# Designing a minibinder for hypoxanthine phosphoribosyltransferase

The target is a fungal hypoxanthine phosphoribosyltransferase, an enzyme of purine salvage.

Target sequence: MDPKDWIDVTVEKNHYSLDHFVIPNHYEEDVTSILIPHGVIMDRIRKLARMIVDDSQGPLVVCCILKGGHQYFADLVNEIKKLRRLNGTSVPLSLEFVRVKSYENDQSTGGVKISLTDSELEEFKGKNLLIVEDIIDTGATMVRLLDRLGAIQPNSIKVTSLLLKKTERSNGYVPDYVGFAIPDAFVVGYALDYNEYFRDLDHICVISDVGKKKYAV

Starting binder sequence: QDEEEEEEDLQIMLEVMGQIYAAARRRARARGDDVDFTLTFDPESRTATLADSNGDFTLTIRLLN

Structure prediction before any mutation:
């Protein structure tokens, strides 16, 4: 039995009460509870950064998957930059921002389109890639992306996701570094938006039915 | 619509760069370091480099087209 190295909040029945935390008062009826307080998110990201640095060799190319994952990406990079390897050396980082779109009927791209040119993608050959996502639910887009990137022959590809949604729609893909396993619920906050709302909410929260209706387009 | 996505991407990049820069400066001040940060841009590679004067902090960022 392999222990999973994430914080499992799927089985935790005591969500945090909104009364004990700061949230924007314009969201007070739009969320039901705090699933993961911001401070806990930050402490977990510090641990994820340590794990990544301790596993790494040489420079890392850190890829931010646009859009939605950028707050996790920024916080993770900042934590990595605070750290040294055991031998006292820092980790050189190169940052890439990559837009990825899935196409169900486009066989020429392997089902994904990447915003970098072929020439830019070739620069990944022999590199150590770290792909950063905010949330993985089915794993379908990530598996296609990994297949596409693997064809370039990087030295390594690792994936970190702050959240892994426990859903029956999953293809079974598990990232190399997971912050939290969350229930199959609609979550907002910490850069997880709904129709561009909730970007000023620091905690990861479960959206209410009121919030869903209020911000529906 | 591709132009709107590129503008959004650029805003995200600038937000992220700003957060990383601000954190680096806060850390240097907390240590009492007299450190300058330099941002340089290479238009041929479309690459920005953020580095401190001591060489302890170096970050290379590819800008989107």
């Amino acid at each position: 039995m392999d222990p999973k190295d994430w914080i499992d909040v799927t089985v935790e029945k005591n969500h945090y009460s909104l009364d004990h935390f700061v949230i924007p008062n314009h969201y007070e009826e739009d969320v039901t509870s705090i699933l993961i307080p911001h401070g806990v998110i930050m402490d977990r990201i510090r641990k994820l950064a340590r794990m990544i640095v301790d596993d790494s060799q040489g420079p890392l190319v850190v890829c931010c998957i646009l859009k939605g994952g950028h707050q996790y990406f920024a916080d993770l990079v900042n934590e990595i930059k605070k750290l040294r390897r055991l031998n006292g050396t820092s980790v050189p980082l190169s940052l890439e921002f990559v837009r990825v779109k899935s196409y169900e009927n486009d066989q020429s791209t392997g089902g994904v389109k990447i915003s970098l040119t072929d020439s830019e993608l070739e620069e990944f050959k022999g590199k150590n890639l770290l792909i950063v996502e905010d949330i993985i639910d089915t794993g379908a887009t990530m598996v296609r992306l990994l297949d596409r990137l693997g064809a370039i022959q990087p030295n390594s590809i690792k994936v970190t996701s702050l959240l892994l949604k426990k859903t029956e729609r999953s293809n079974g893909y598990v990232p190399d570094y997971v912050g939290f396993a969350i229930p199959d619920a609609f979550v907002v906050g910490y850069a997880l938006d709904y129709n561009e709302y909730f970007r000023d909410l620091d905690h990861i929260c479960v959206i209410s039915d009121v919030g869903k209706k209020k911000y529906a387009v | 619509q591709d132009e709107e996505e590129e503008e959004e991407d650029l805003q995200i990049m600038l937000e992220v760069m700003g957060q990383i820069y601000a954190a680096a400066r806060r850390r240097a001040r907390a240590r009492g370091d007299d450190v300058d940060f330099t941002l340089t841009f290479d238009p041929e590679s479309r690459t920005a480099t953020l580095a401190d004067s001591n060489g302890d902090f170096t970050l290379t960022i590819r800008l989107l087209n």

The target's site includes a helix running through His70 to Lys82, a strand through Leu93 to Lys101, and nearby Glu120 and Glu123. The binder faces it with its first helix and third strand. Residues numbered up to 65 here are the binder's, and all higher numbers are the target's.

Every structure and outcome comes from computational prediction, not from measurement. Each candidate is built from and compared with the parent sequence, the best design up to that point.

## The binder's loops and third strand

What does V35P do in a binder loop?

Result: The candidate ranks higher and becomes the parent sequence. Neither valine nor proline makes steady contact with the target. Proline may stiffen the loop, but the contacts do not explain the gain.

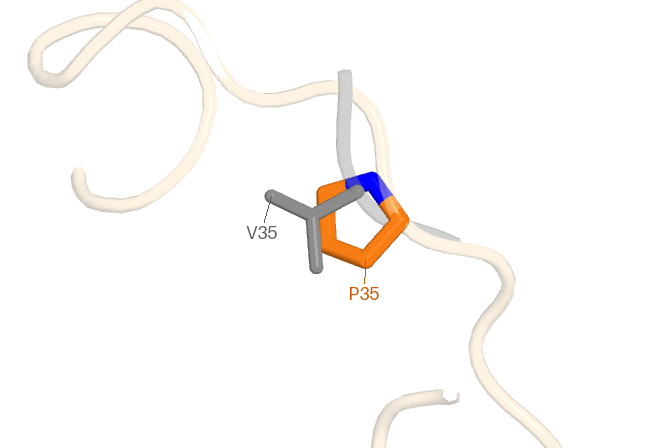
V35P is shown with no target residue near enough to draw; close-ups use gray for the old side chain, orange for the new and blue for the target. Throughout, dashed lines are the polar contacts of just the one model drawn; the discussion ignores those that don't recur across predictions.

How does Q1S/T60V fare?

Result: This is a better predicted binder, and both mutations are carried forward. Position 1 makes no lasting contact. Val60, like threonine, rests against the target's Ser94 and pairs its backbone with Leu95. Valine suits strands, but unchanged contacts leave the cause open.

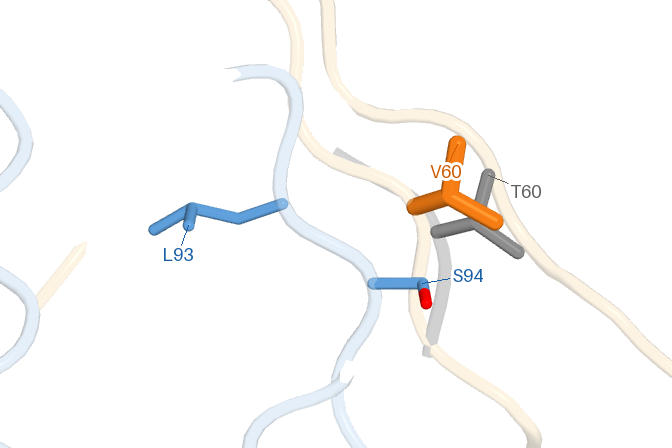
T60V is shown with target Leu93 and Ser94.

What happens with R62Q in the third strand?

Result: It ranks far lower. Arg62 forms salt bridges with the target's Glu96 and Glu123 and lies against Glu120. Glutamine keeps the backbone bond to Leu95 and still touches Glu96, but loses the salt bridges and the Glu120 contact. This acidic patch appears to need a long, positive side chain.

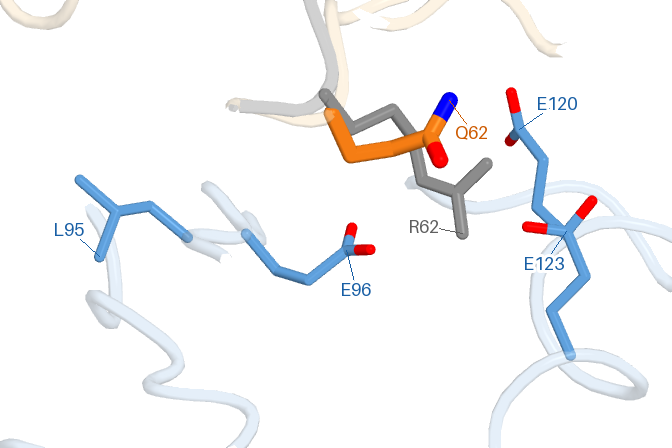
R62Q is shown with target Leu95, Glu96, Glu120 and Glu123.

What about E5A/R62P?

Result: This is a much poorer predicted binder. Ala5 gives up glutamate's salt bridge to the target's Lys101 and only grazes Arg99. Pro62 holds no steady contact, and neighboring Val60 loses its backbone bond to Leu95. Proline lacks a backbone NH and probably disrupts strand pairing, though either mutation could contribute.

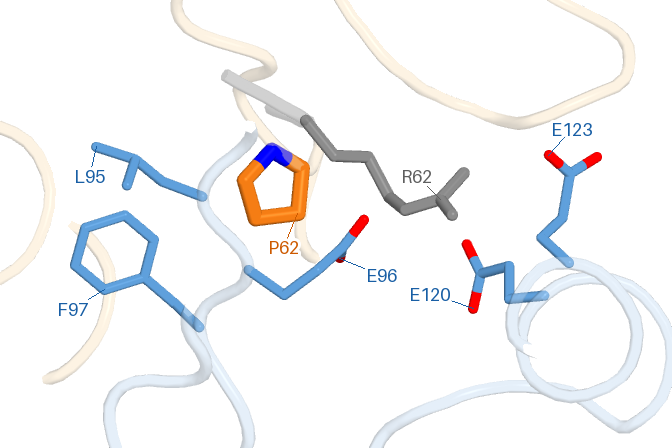
R62P is shown with target Leu95, Glu96, Phe97, Glu120 and Glu123.

How does F57L compare?

Result: It ranks lower. In this parent, Phe57 lies against the target's Lys81, which leucine scarcely reaches. The larger ring may cover the lysine's hydrocarbon stem better, or support the binder's own fold.

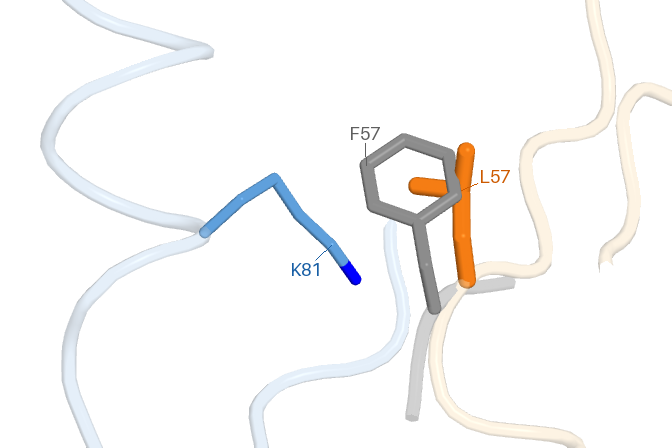
F57L is shown with target Lys81.

## The binder's helix and strand together

What follows from I20T/L64F?

Result: Predicted binding is far poorer. Ile20 packs against the target's Val77, whereas the smaller, polar threonine merely brushes Asn78. Phe64 keeps leucine's contact with Phe97 and adds Leu66. Losing the hydrophobic contact on Val77 is a plausible cause, but the mutations are not tested separately.

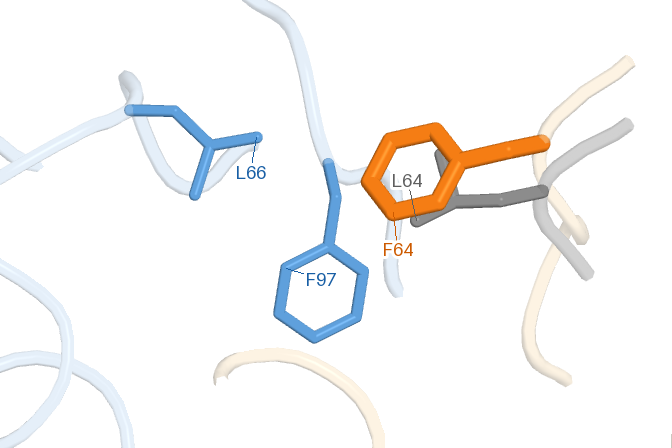
L64F is shown with target Leu66 and Phe97.

Where does A23G/D33E/I61A rank?

Result: It ranks higher, and the trio joins the parent sequence. Gly23 has less contact with the target's Asn78 than alanine does, while binder Gln19 and Arg27 gain hydrogen bonds to that residue. Ala61 stays on Leu95 but leaves Phe97, and position 33 remains out of contact.

Smaller side chains may let the helix and strand settle differently, outweighing some lost packing at Val60, Arg62 and Leu64. No single mutation can be credited.

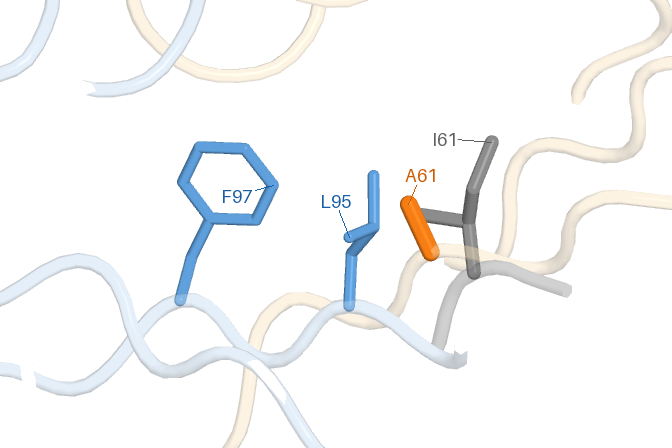
I61A is shown with target Leu95 and Phe97.

What does F57Y change?

Result: The ranking is about the same, so the parent stays. Phe57 no longer touches the target steadily in this parent, and neither does tyrosine. The added hydroxyl seems to be tolerated.

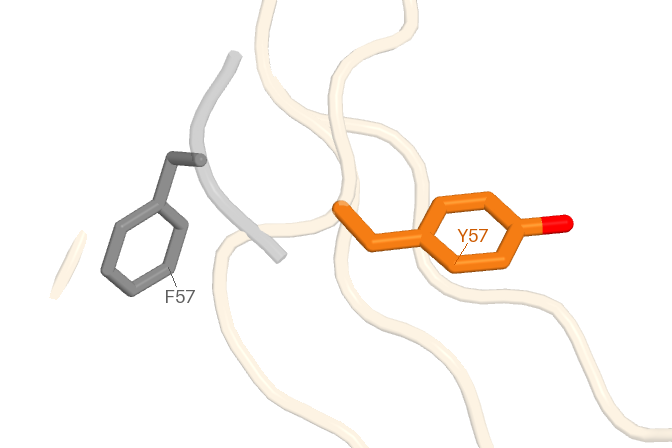
F57Y is shown with the old binder overlaid on the new pose and no target residue near enough to draw.

How does V16P/F57I/A61V perform?

Result: It is a far poorer predicted binder. Val16 nestles among the target's His70, Phe73, Ala74 and Phe97; proline loses Phe73 and Ala74 and may distort the helix. Position 57 stays out of contact. Val61 adds packing on Phe97, yet Leu64 loses its backbone bond to that residue, so the strand may suffer too.

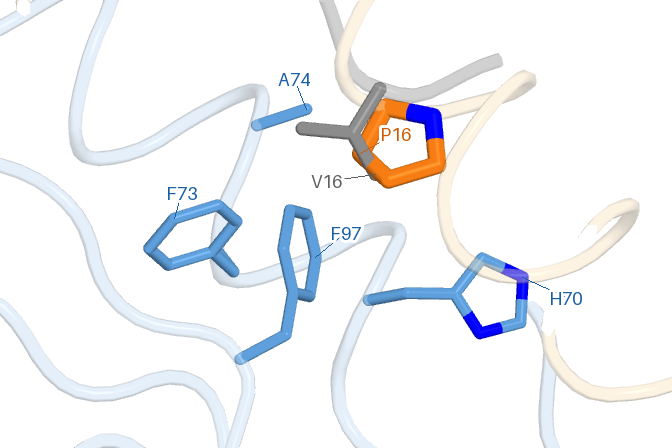
V16P is shown with target His70, Phe73, Ala74 and Phe97.

## The start of the binder's helix

What is the effect of D2T/E3P/E15D?

Result: The candidate ranks about level with the parent and is not adopted. Thr2 drops aspartate's faint contact with the target's Lys101, position 3 stays clear of the target, and Asp15 just brushes His70. Binder Glu8 gains a salt bridge to Arg99 with no evident benefit. These positions appear peripheral.

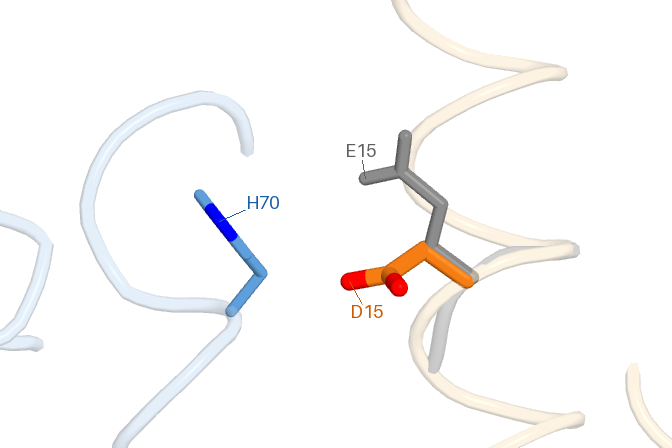
E15D is shown with target His70.

## Along the paired strands

What comes of Q19Y/R62D/L63F?

Result: It ranks far below the parent. Asp62 keeps its backbone pairing but puts negative charge beside the target's Glu96 and Glu123, where arginine forms salt bridges. Tyr19 trades hydrogen bonds with Gln71 and Asn78 for bonding to Asp75, and Phe63 touches Phe97 as leucine does. Repulsion is a likely contributor, consistent with R62Q, though binder positions 64 and 65 also lose backbone bonds.

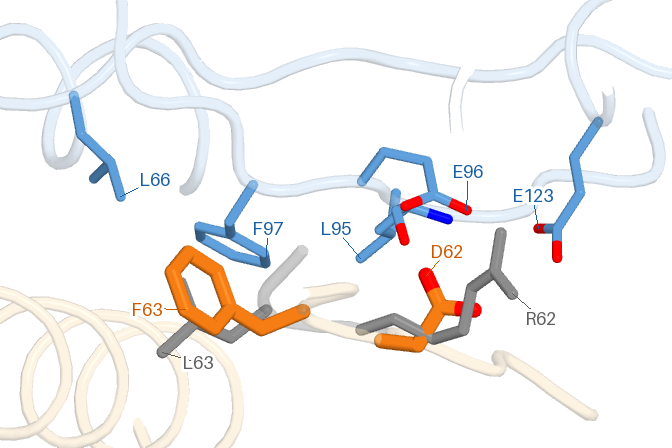
R62D and L63F are shown with target Leu66, Leu95, Glu96, Phe97 and Glu123.

How does V60K/A61I/L64I turn out?

Result: This is a poorer predicted binder, and its pose shifts. Lys60 gains a salt bridge to the target's Glu123, and residue 61 moves from Leu95 to Phe97. In the parent, Leu64 packs among Glu96, Val98, Leu116, Glu120 and Phe124 and pairs its backbone with Phe97; isoleucine keeps none of this. Arg62 also loses its backbone bond to Leu95. The new charge pair apparently cannot offset the disturbed strand.

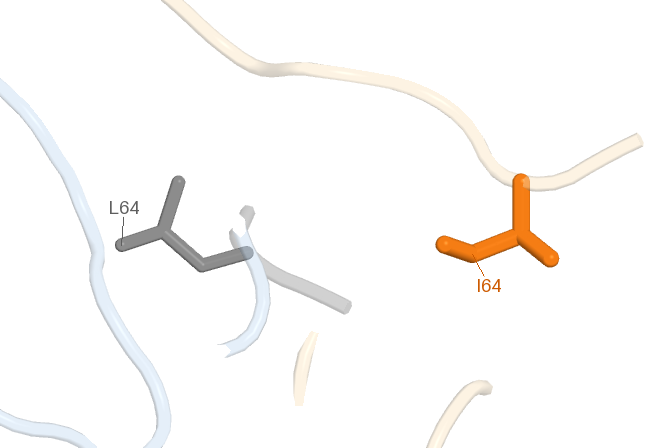
L64I is shown with the old binder overlaid on the new pose and no target residue near enough to draw.

What does L59N/R62S do?

Result: The ranking falls a long way. Leu59 packs on the target's Leu93 and Leu95, which polar asparagine hardly touches. Ser62 retains its backbone bonds but forms no salt bridges, and pairing at binder positions 64 and 65 is lost. Both mutations remove chemistry that seems suited to the site, so their shares are unclear.

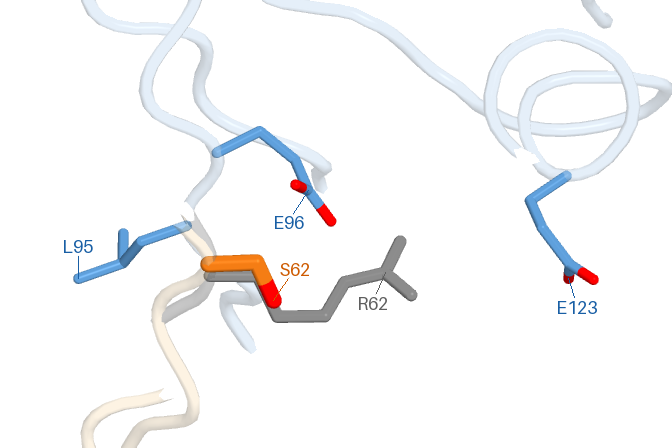
R62S is shown with target Leu95, Glu96 and Glu123.

## The helix face and the binder's loops

How does V16Q/Q19L/A24I compare?

Result: It ranks lower. Gln16 hydrogen-bonds to the backbone of the target's His70 and Ala74, but brings a polar group against Phe73 and Phe97, where valine is probably a better match. Leu19 stays on Ala74 but cannot hydrogen-bond to Gln71. Ile24, like alanine, only skims Asn78. Either of the polarity swaps could account for the drop.

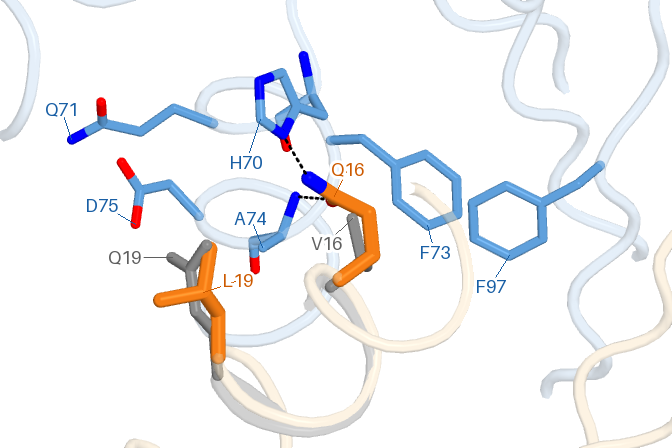
V16Q and Q19L are shown with target His70, Gln71, Phe73, Ala74, Asp75 and Phe97.

What happens with E44A/S45A?

Result: Predicted binding is essentially unchanged, and the parent is kept. Neither loop position contacts the target steadily before or after, which may explain the tolerance. Binder Ala61 picks up contact with Phe97 to no clear advantage.

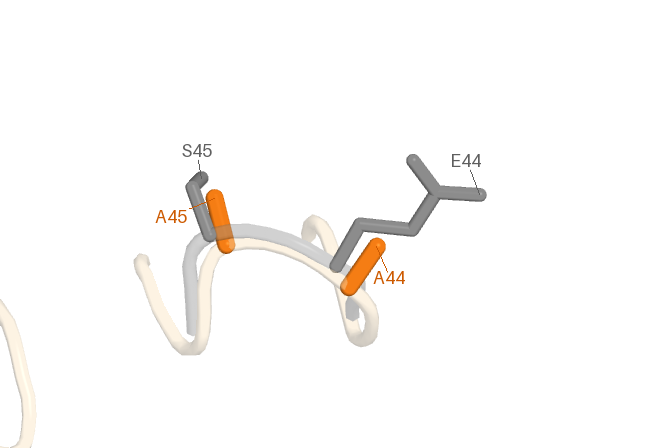
E44A and S45A are shown with no target residue near enough to draw.

What is the outcome of A24G/R27K/L63Q?

Result: It is a much poorer predicted binder. Arg27 hydrogen-bonds to the side chain and backbone of the target's Asn78 and lies along Lys81 and Lys82. Lysine retains only the Lys82 contact, suggesting that charge alone cannot replace arginine's branched bonding group. Gln63 loses leucine's packing on Phe97, and backbone bonds from binder positions 62, 64 and 65 disappear. Gly24 makes only glancing contacts and may loosen the helix. Any of these could contribute.

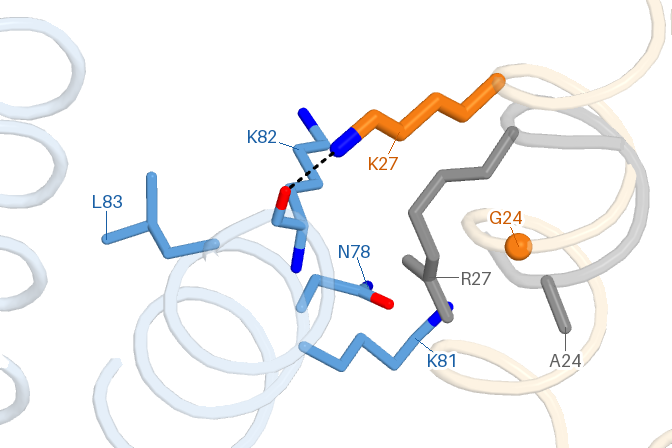
R27K and A24G are shown with target Asn78, Lys81, Lys82 and Leu83.

## The whole interface

The best design carries Q1S/A23G/D33E/V35P/T60V/I61A. It ranks far above the start, and its interface is predicted with confidence.

Final binder sequence: SDEEEEEEDLQIMLEVMGQIYAGARRRARARGEDPDFTLTFDPESRTATLADSNGDFTLVARLLN

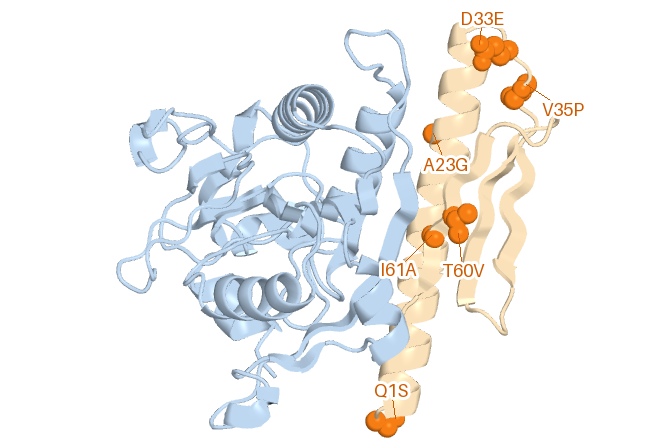
The final complex shows the target in pale blue, the binder in pale orange and side chains that differ from the start as orange spheres.

The predictions favor a binder strand paired with the target's backbone at Leu95 and Phe97, continuing to Ser115. The clearest side-chain preference is arginine at binder position 62, facing Glu96 and Glu123. The modelled strand also places leucines at 59, 63 and 64 against hydrophobic target residues, with a small alanine at 61.

On the helix, they favor nonpolar Val16 against Phe73 and Phe97, Ile20 against Val77, and hydrogen-bonding Gln19 and Arg27 near Gln71 and Asn78, with Gly23 between them. Binder Glu5, Glu8 and Asp9 complement the target's Lys101, Lys67 and Arg99. Apart from Arg62, these preferences rest on combined mutations or modelled contacts alone.

The predictions argue against a neutral or acidic residue at 62, proline within the contacting helix face or paired strand, and polar replacements at the hydrophobic contacts. They also caution against adding a contact at the expense of strand pairing.